# Side-chain swaps in a minibinder against cyanophage S-2L dATP triphosphohydrolase

The target is dATP triphosphohydrolase from cyanophage S-2L: MTLQITETYERLRASHISRWGIVQTTYPQNIAEHMWRVWLLCRDWGAAAGMPQHTVRQACEFALVHDLAEIRTGDAPTPHKTPELKELLAGIEAQIVPEVAELEATMAPEARELWKFCDTAEAVLFLKVNGLGAHAYDVQHLLMEQMKRRLMDSVLDVEVQDELMFQFERTIKKT

Starting minibinder: MRERLREFFARVSDNPEEDADALLRDLRERRPETFNELVKAARRFLFDNGLDLPAEQQRELREILRG

Backbone model:
């Protein structure tokens, strides 16, 4: 087995990688499920916010693949990273899935912010339905605060920011 | 603008006159040069003062700031 993922059958293993290792949930969400849900949010919310179609397509394409390196590394982020360790980890991920690293490097800033908002929103929505106990509740609300702060600080136009928040609020109310 | 802000804060704040005046002072000090900068500054003010308002009320504030 080499470090790089080169084959379709290897990428299909995304459904083997569980998320939420230290948060109690009703079932172990896998990264394929997560990535598809992020894609859906990017598509629907990007369109509703009136973002250019090419920007929404970039975010959607990245969403479907953004966690593929976890097929090799697992979903266990290092809690005490130095800048050198973070750079080493990013380099390893780029060796595992160079095509994903290329997508990320060429994304417009607006596409990256749409993707990041939707990625964090998916986590909040998942925990709303599936999180168990006080710790899951605390994580859900921490992620929501982080999502709001990043969106507020982003390069996205304020009208886009408002529509993304409206879509999130509307979705979580039904969730 | 000032009067519309007071009316807005009357619905969303425990100290509407004080919060409206504080926002206007903050915006004058930051000297935002574009509408986008103005709205972002107001949003930061709301967040920093614990006014985590729903998107509909944030949009209303944006329209007040537009004129």
């Amino acid at each position: 087995m080499t470090l790089q993922i080169t084959e379709t059958y290897e990428r299909l293993r995304a459904s083997h990688i569980s998320r939420w290792g230290i948060v109690q949930t009703t079932y172990p969400q896998n990264i394929a499920e997560h990535m598809w849900r992020v894609w859906l949010l990017c598509r629907d919310w990007g369109a509703a916010a009136g973002m250019p179609q090419h920007t929404v397509r970039q975010a959607c394409e990245f969403a479907l693949v953004h966690d593929l390196a976890e097929i090799r590394t697992g979903d266990a982020p290092t809690p005490h990273k130095t800048p050198e360790l973070k750079e080493l980890l990013a380099g390893i991920e780029a060796q595992i899935v160079p095509e994903v690293a290329e997508l990320e490097a060429t994304m417009a800033p607006e596409a990256r912010e749409l993707w990041k908002f939707c990625d964090t929103a998916e986590a909040v929505l998942f925990l709303k339905v599936n999180g168990l106990g006080a710790h899951a509740y605390d994580v859900q609300h921490l992620l929501m605060e982080q999502m709001k702060r990043r969106l507020m600080d982003s390069v996205l136009d304020v009208e886009v920011q408002d529509e993304l928040m409206f879509q999130f609020e509307r979705t979580i109310k039904k969730t | 603008m000032r009067e519309r802000l007071r009316e807005f804060f009357a619905r969303v704040s425990d100290n509407p006159e004080e919060d409206a005046d504080a926002l206007l002072r903050d915006l004058r000090e930051r000297r935002p040069e574009t509408f986008n900068e103005l709205v972002k500054a107001a949003r930061r003010f709301l967040f920093d003062n614990g006014l985590d308002l729903p998107a509909e009320q944030q949009r209303e504030l944006r329209e007040i700031l537009r004129g």

All structures and outcomes here are computed, and none is measured at the bench.

## Helices 3 and 4 around target Val158

In trial 1, the predicted effect of p.Val39Ser + p.Arg43Glu + p.Pro54Arg + p.Gln58Met on binding, judged against the start, is a large reduction. Originally, binder Val39 rests on target Val158, and Arg43 bonds to target Gln161 and Asp162; the other positions only graze the target. The variant cannot be placed reliably, plausibly because serine shrinks a hydrophobic contact and glutamate faces a like charge.

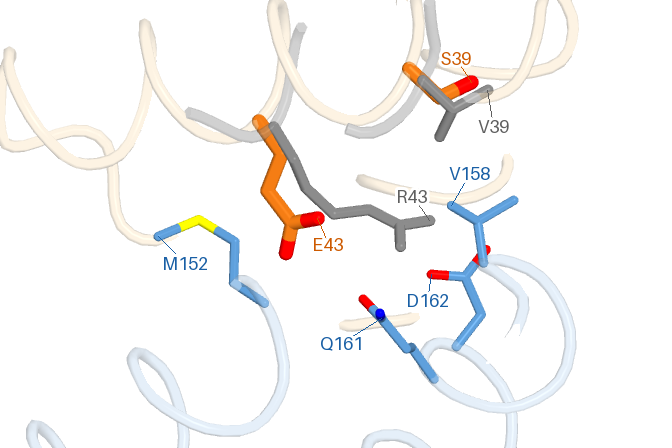
Swaps p.Arg43Glu + p.Val39Ser, old side chains gray and new orange, with target Val158, Gln161 and Asp162 in blue. In every panel, a dashed line is a polar contact in that particular model; a bond that most other predictions lack is treated as absent in the text.

For trial 2, p.Lys40Phe + p.Glu56Tyr + p.Arg66Tyr, predicted affinity declines steeply from the running best. No dependable complex emerges. Phenylalanine cannot reproduce binder Lys40's hydrogen bond to the target Ser154 backbone, nor tyrosine Arg66's salt bridge to target Glu159, which may explain the decline.

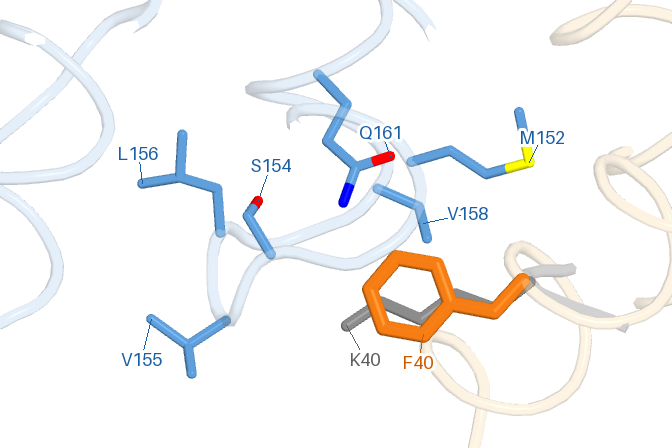
Swap p.Lys40Phe, overlaid on the earlier pose, near target Ser154 and Val158.

The computed outcome of trial 3, p.Asn36Gln + p.Leu53Met + p.Gln58Met, is a large gain in binding. On binder helix 3, Gln36 keeps asparagine's packing and hydrogen bond with target Val158, and now also touches Asp157 and hydrogen-bonds to Glu159. Both methionines only brush the target. Elsewhere, binder Arg43 gains packing on target Met152, while Asp52 loses its packing on target Lys148. The longer amide's reach may drive the gain, although no swap is isolated. This variant becomes the running best.

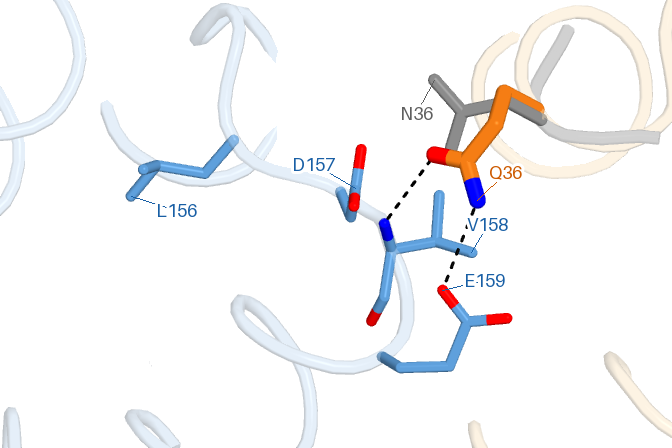
Swap p.Asn36Gln beside target Asp157, Val158 and Glu159.

## The surfaces at target Met152 and Phe166

Adding p.Phe47Gln + p.Glu56Asn + p.Met58Phe in trial 4 is expected to make binding much weaker. Binder Phe47 lies across target Glu145, Arg149 and Met152, and Glu56 against target Phe166. The new arrangement is uncertain, but a polar glutamine probably covers the nonpolar parts of those side chains less well than a ring.

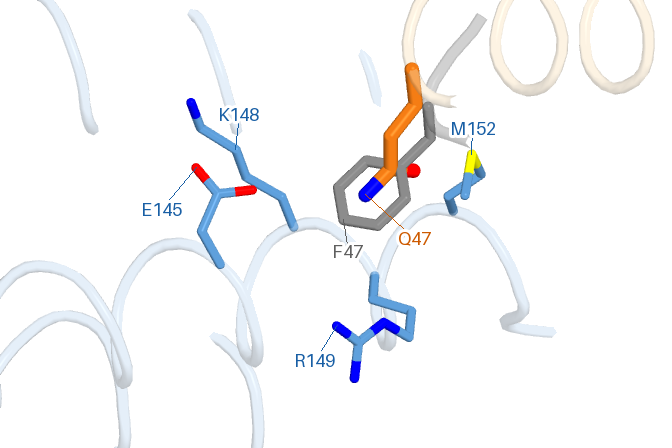
Swap p.Phe47Gln with target Glu145, Arg149 and Met152.

Following p.Val39Ile + p.Phe47Trp + p.Ala55Gln + p.Glu56Gln in trial 5, the binder is predicted to bind far less tightly. Ala55, on binder helix 4, sits against target Met165 and Phe166, with a backbone hydrogen bond to Glu169. Added bulk at binder positions 39, 47 and 55 could crowd the interface, though no trustworthy pose confirms this.

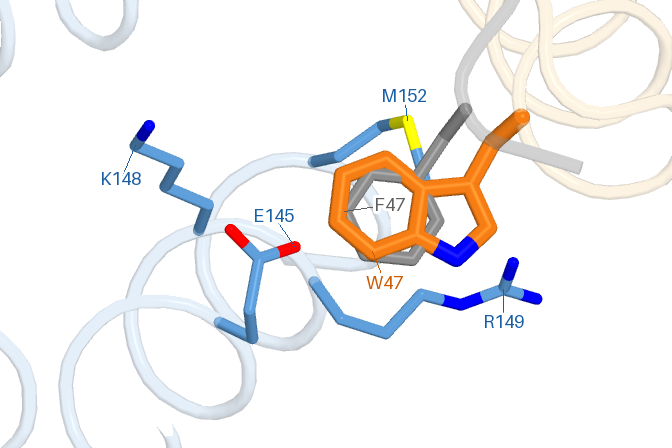
Swap p.Phe47Trp with target Lys148, Arg149 and Met152.

## Salt bridges and the target's Ser154 loop

In trial 6, the modelled effect of p.Asp48Phe + p.Met53Arg + p.Arg59Tyr + p.Arg62Gln is a large reduction in binding. Binder Asp48, Arg59 and Arg62 pair with target Arg149, Glu163 and Asp162, respectively. Their neutral replacements cannot form salt bridges, perhaps explaining why the variant finds no settled position.

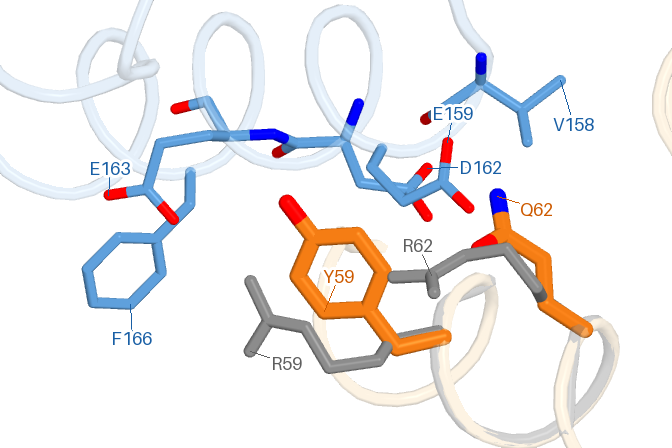
Swaps p.Arg62Gln + p.Arg59Tyr, overlaid on the earlier pose, near target Asp162 and Glu163.

For trial 7, p.Asp26His + p.Arg44Lys + p.Pro54Ser, predicted affinity improves over the running best. Binder Lys44 retains arginine's salt bridge to target Asp153, though it lies near the like-charged Arg149. Position 26 still makes no lasting contact, and position 54 still skims target Glu169. Binder Met58 now meets target Met165, while Arg43 leaves target Met152. These shifts do not clearly explain the gain. All three swaps are carried forward.

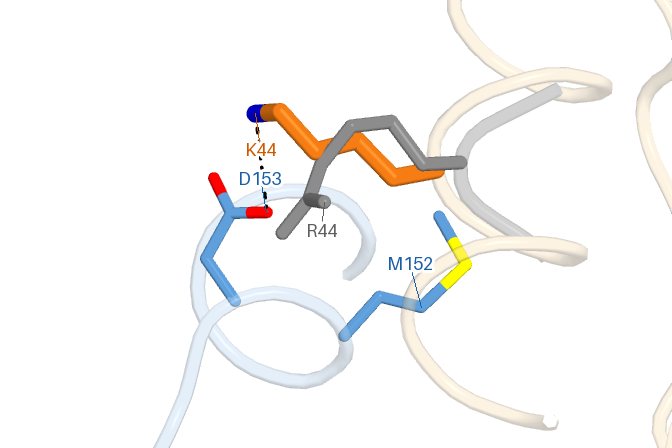
Swap p.Arg44Lys beside target Met152 and Asp153.

The computed outcome of trial 8, p.Lys40Arg + p.Lys44Gln + p.Phe47Met, is a large loss of binding. Binder Arg40 keeps lysine's hydrogen bonds to the target Ser154 and Leu156 backbone and adds Val155, but stops touching Val158. Gln44 gives up the bridge to target Asp153. Met47 covers the same residues as phenylalanine and adds a backbone hydrogen bond to target Arg149. The extra hydrogen bonds apparently cannot offset the altered packing and charge.

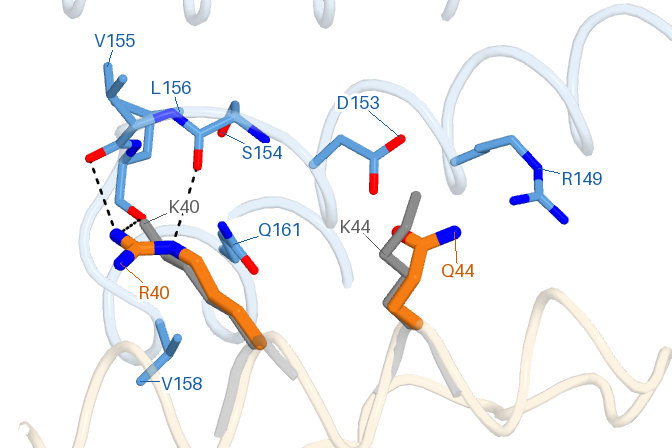
Swaps p.Lys40Arg + p.Lys44Gln along target Asp153, Ser154, Val155 and Leu156.

Adding p.Lys40Asn + p.Arg43Glu + p.Ser54Gly in trial 9 is expected to weaken binding greatly. The docking is unresolved, but binder Asn40 may be too short to reach the target loop, and Glu43 may repel target Asp162.

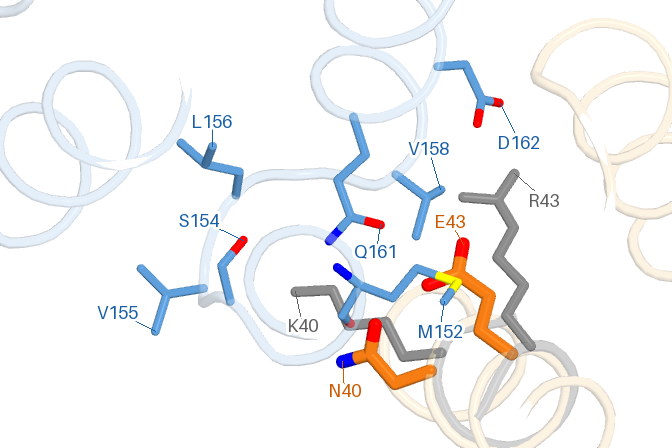
Swaps p.Lys40Asn + p.Arg43Glu, overlaid on the earlier pose, near target Ser154 and Asp162.

Following p.Arg43Gln + p.Arg59Asp + p.Arg66Leu in trial 10, the binder is predicted to hold the target far less tightly. The swaps remove arginines facing target Asp162, Glu163 and Glu159, and no reliable placement remains. This acidic stretch probably favors positive partners.

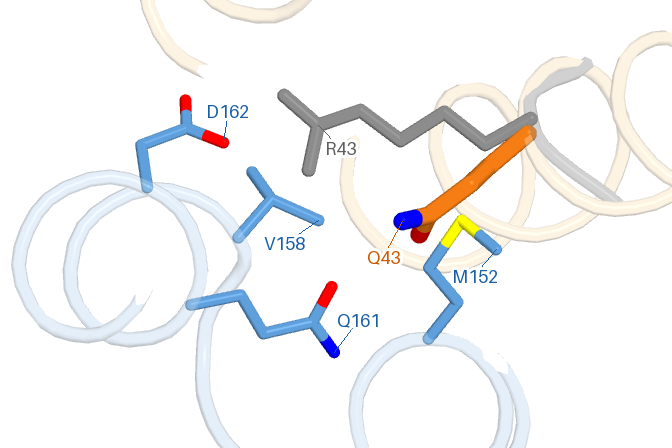
Swap p.Arg43Gln, overlaid on the earlier pose, near target Gln161 and Asp162.

## Around target Lys148 and Arg149

In trial 11, the predicted effect of p.Asp48Ala + p.Asp52Asn + p.Arg66Lys is a reduction in binding. Binder Ala48 loses the salt bridge to target Arg149, and in the binder loop Asn52 trades the bridge to target Lys148 for a hydrogen bond. Lys66, positive but shorter than arginine, no longer holds target Glu159. These losses seem to outweigh the separation of binder Lys44 from target Arg149.

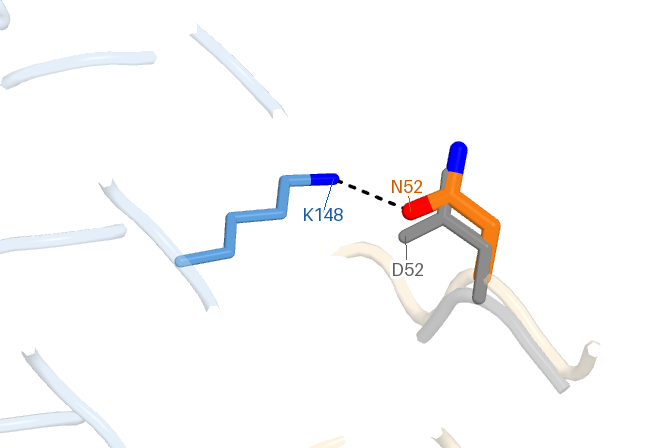
Swap p.Asp52Asn beside target Lys148.

For trial 12, p.Phe35Asp + p.Lys44Arg + p.Asp52Thr + p.Met58Asp, computed affinity falls far below the running best. Binder Arg44 matches lysine's contacts and Arg43 regains target Met152, but Asp35 and Thr52 lack lasting contacts. Asp58 exchanges packing on target Met165 for a like charge near Asp162, and binder Ala55 loses target Met165, Phe166 and Glu169. Repulsion may be displacing the start of helix 4.

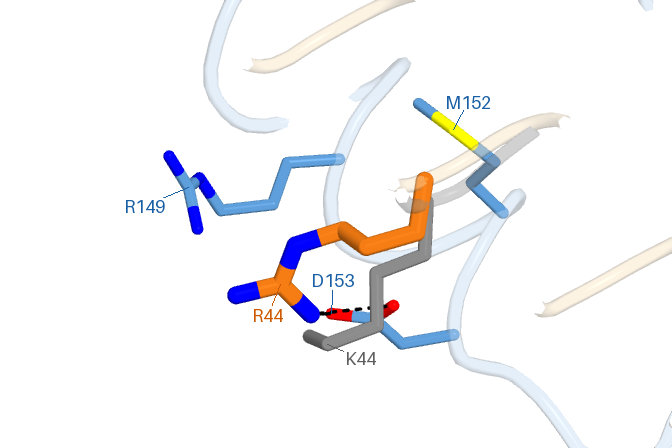
Swap p.Lys44Arg with target Arg149, Met152 and Asp153.

## The binder's contact face and its supporting helices

The modelled outcome of trial 13, p.Val39Ala + p.Lys40Pro + p.Arg43Leu + p.Ala55Val, is a large loss of binding. The new contacts are uncertain. Proline could distort binder helix 3 while removing lysine's bonds to the target loop, and leucine cannot pair with target Asp162 as Arg43 does.

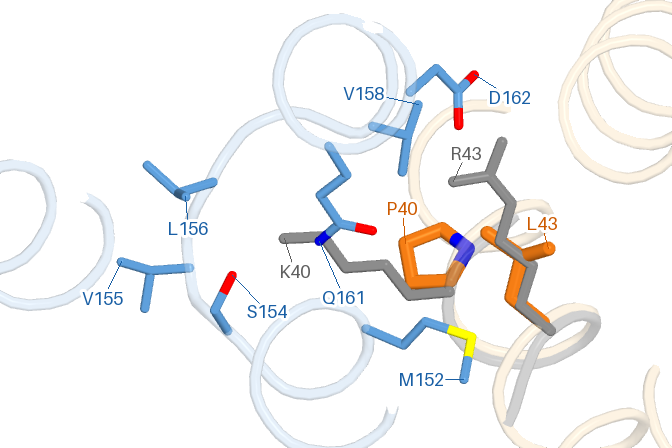
Swaps p.Lys40Pro + p.Arg43Leu, overlaid on the earlier pose, near target Ser154, Val158 and Asp162.

Adding p.Phe9Leu + p.Leu38Thr + p.Ala41Glu + p.Leu51Val in trial 14 is expected to make binding tighter. These positions, in binder helix 1, helix 3 and the following loop, make no persistent target contact before or after, and binder Lys44 even loses its bridge to target Asp153. The contacts do not explain the gain; an effect on the binder's own fold is possible. This variant becomes the running best.

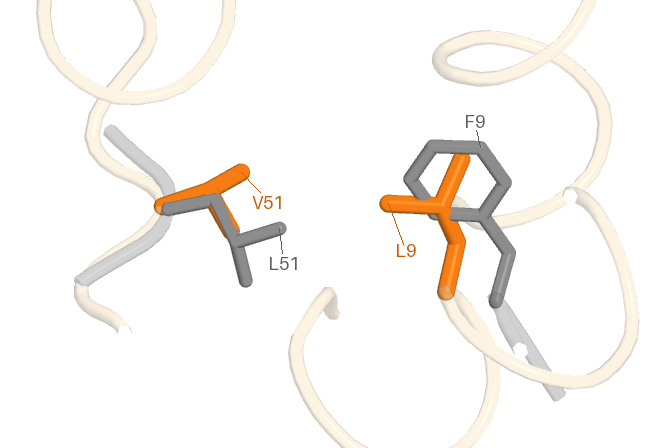
Swaps p.Phe9Leu + p.Leu51Val, with no target residue near enough to draw.

Following p.Lys40Asn + p.Asp52Gln + p.Ala55Lys + p.Arg62Val in trial 15, the binder is predicted to bind much less tightly. No clear binding mode appears. Likely costs include Lys40's bonds to the target loop, the bridges to target Lys148 and Asp162, and crowding where alanine meets target Phe166.

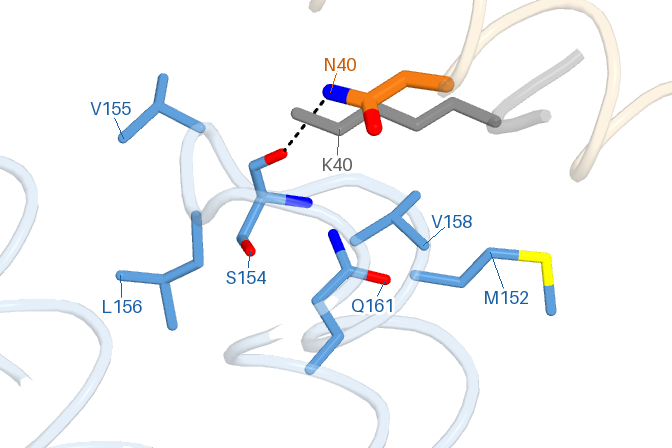
Swap p.Lys40Asn near target Ser154, Leu156 and Val158.

In trial 16, the computed effect of p.Val39Phe + p.Phe47Leu + p.Ala55Leu is a large reduction in binding. The original side chains rest on target Val158, Met152 and Phe166, respectively. All stay hydrophobic, yet the variant cannot be positioned with confidence, suggesting that size and shape matter too.

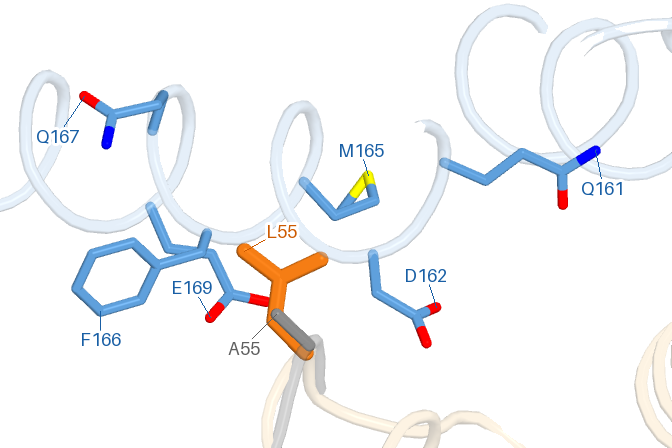
Swap p.Ala55Leu, overlaid on the earlier pose, near target Met165, Phe166 and Glu169.

## The whole interface

The best design combines the swaps of trials 3, 7 and 14, and its predicted binding far exceeds that of the start.

Final sequence: MRERLREFLARVSDNPEEDADALLRHLRERRPETFQETVKEARKFLFDNGVDMSAEQMRELREILRG

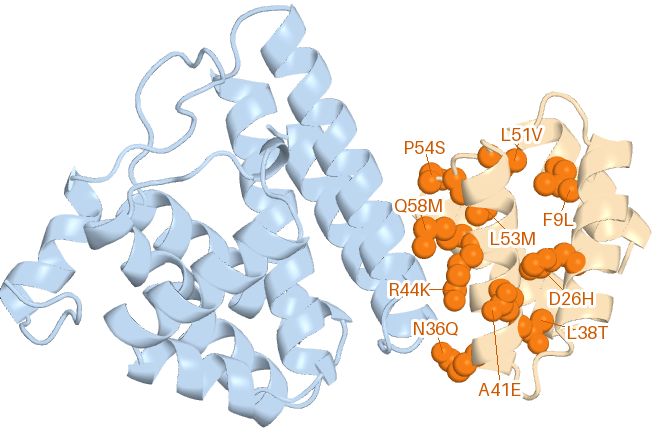
The final complex, with the target pale blue, the binder pale orange and side chains that differ from the start as orange spheres.

The predictions favor a binder that surrounds target Val158 with Gln36, Val39, Lys40 and Arg62, using a long amide at 36 and lysine at 40 to hydrogen-bond to the target backbone. They favor complementary charge: Arg43, Arg62 and Arg66 against target Asp162 and Glu159, and Asp48 and Asp52 against target Arg149 and Lys148. They also favor fitted nonpolar groups: the Phe47 ring over target Met152, small Ala55 against target Met165 and Phe166, and Met58 on target Met165.

Because swaps always come in groups, these individual preferences remain inferences. The changes to avoid appear to be neutralizing or reversing those paired charges, placing an acid near target Asp162, introducing proline into helix 3, and resizing binder positions 39, 40, 47 and 55.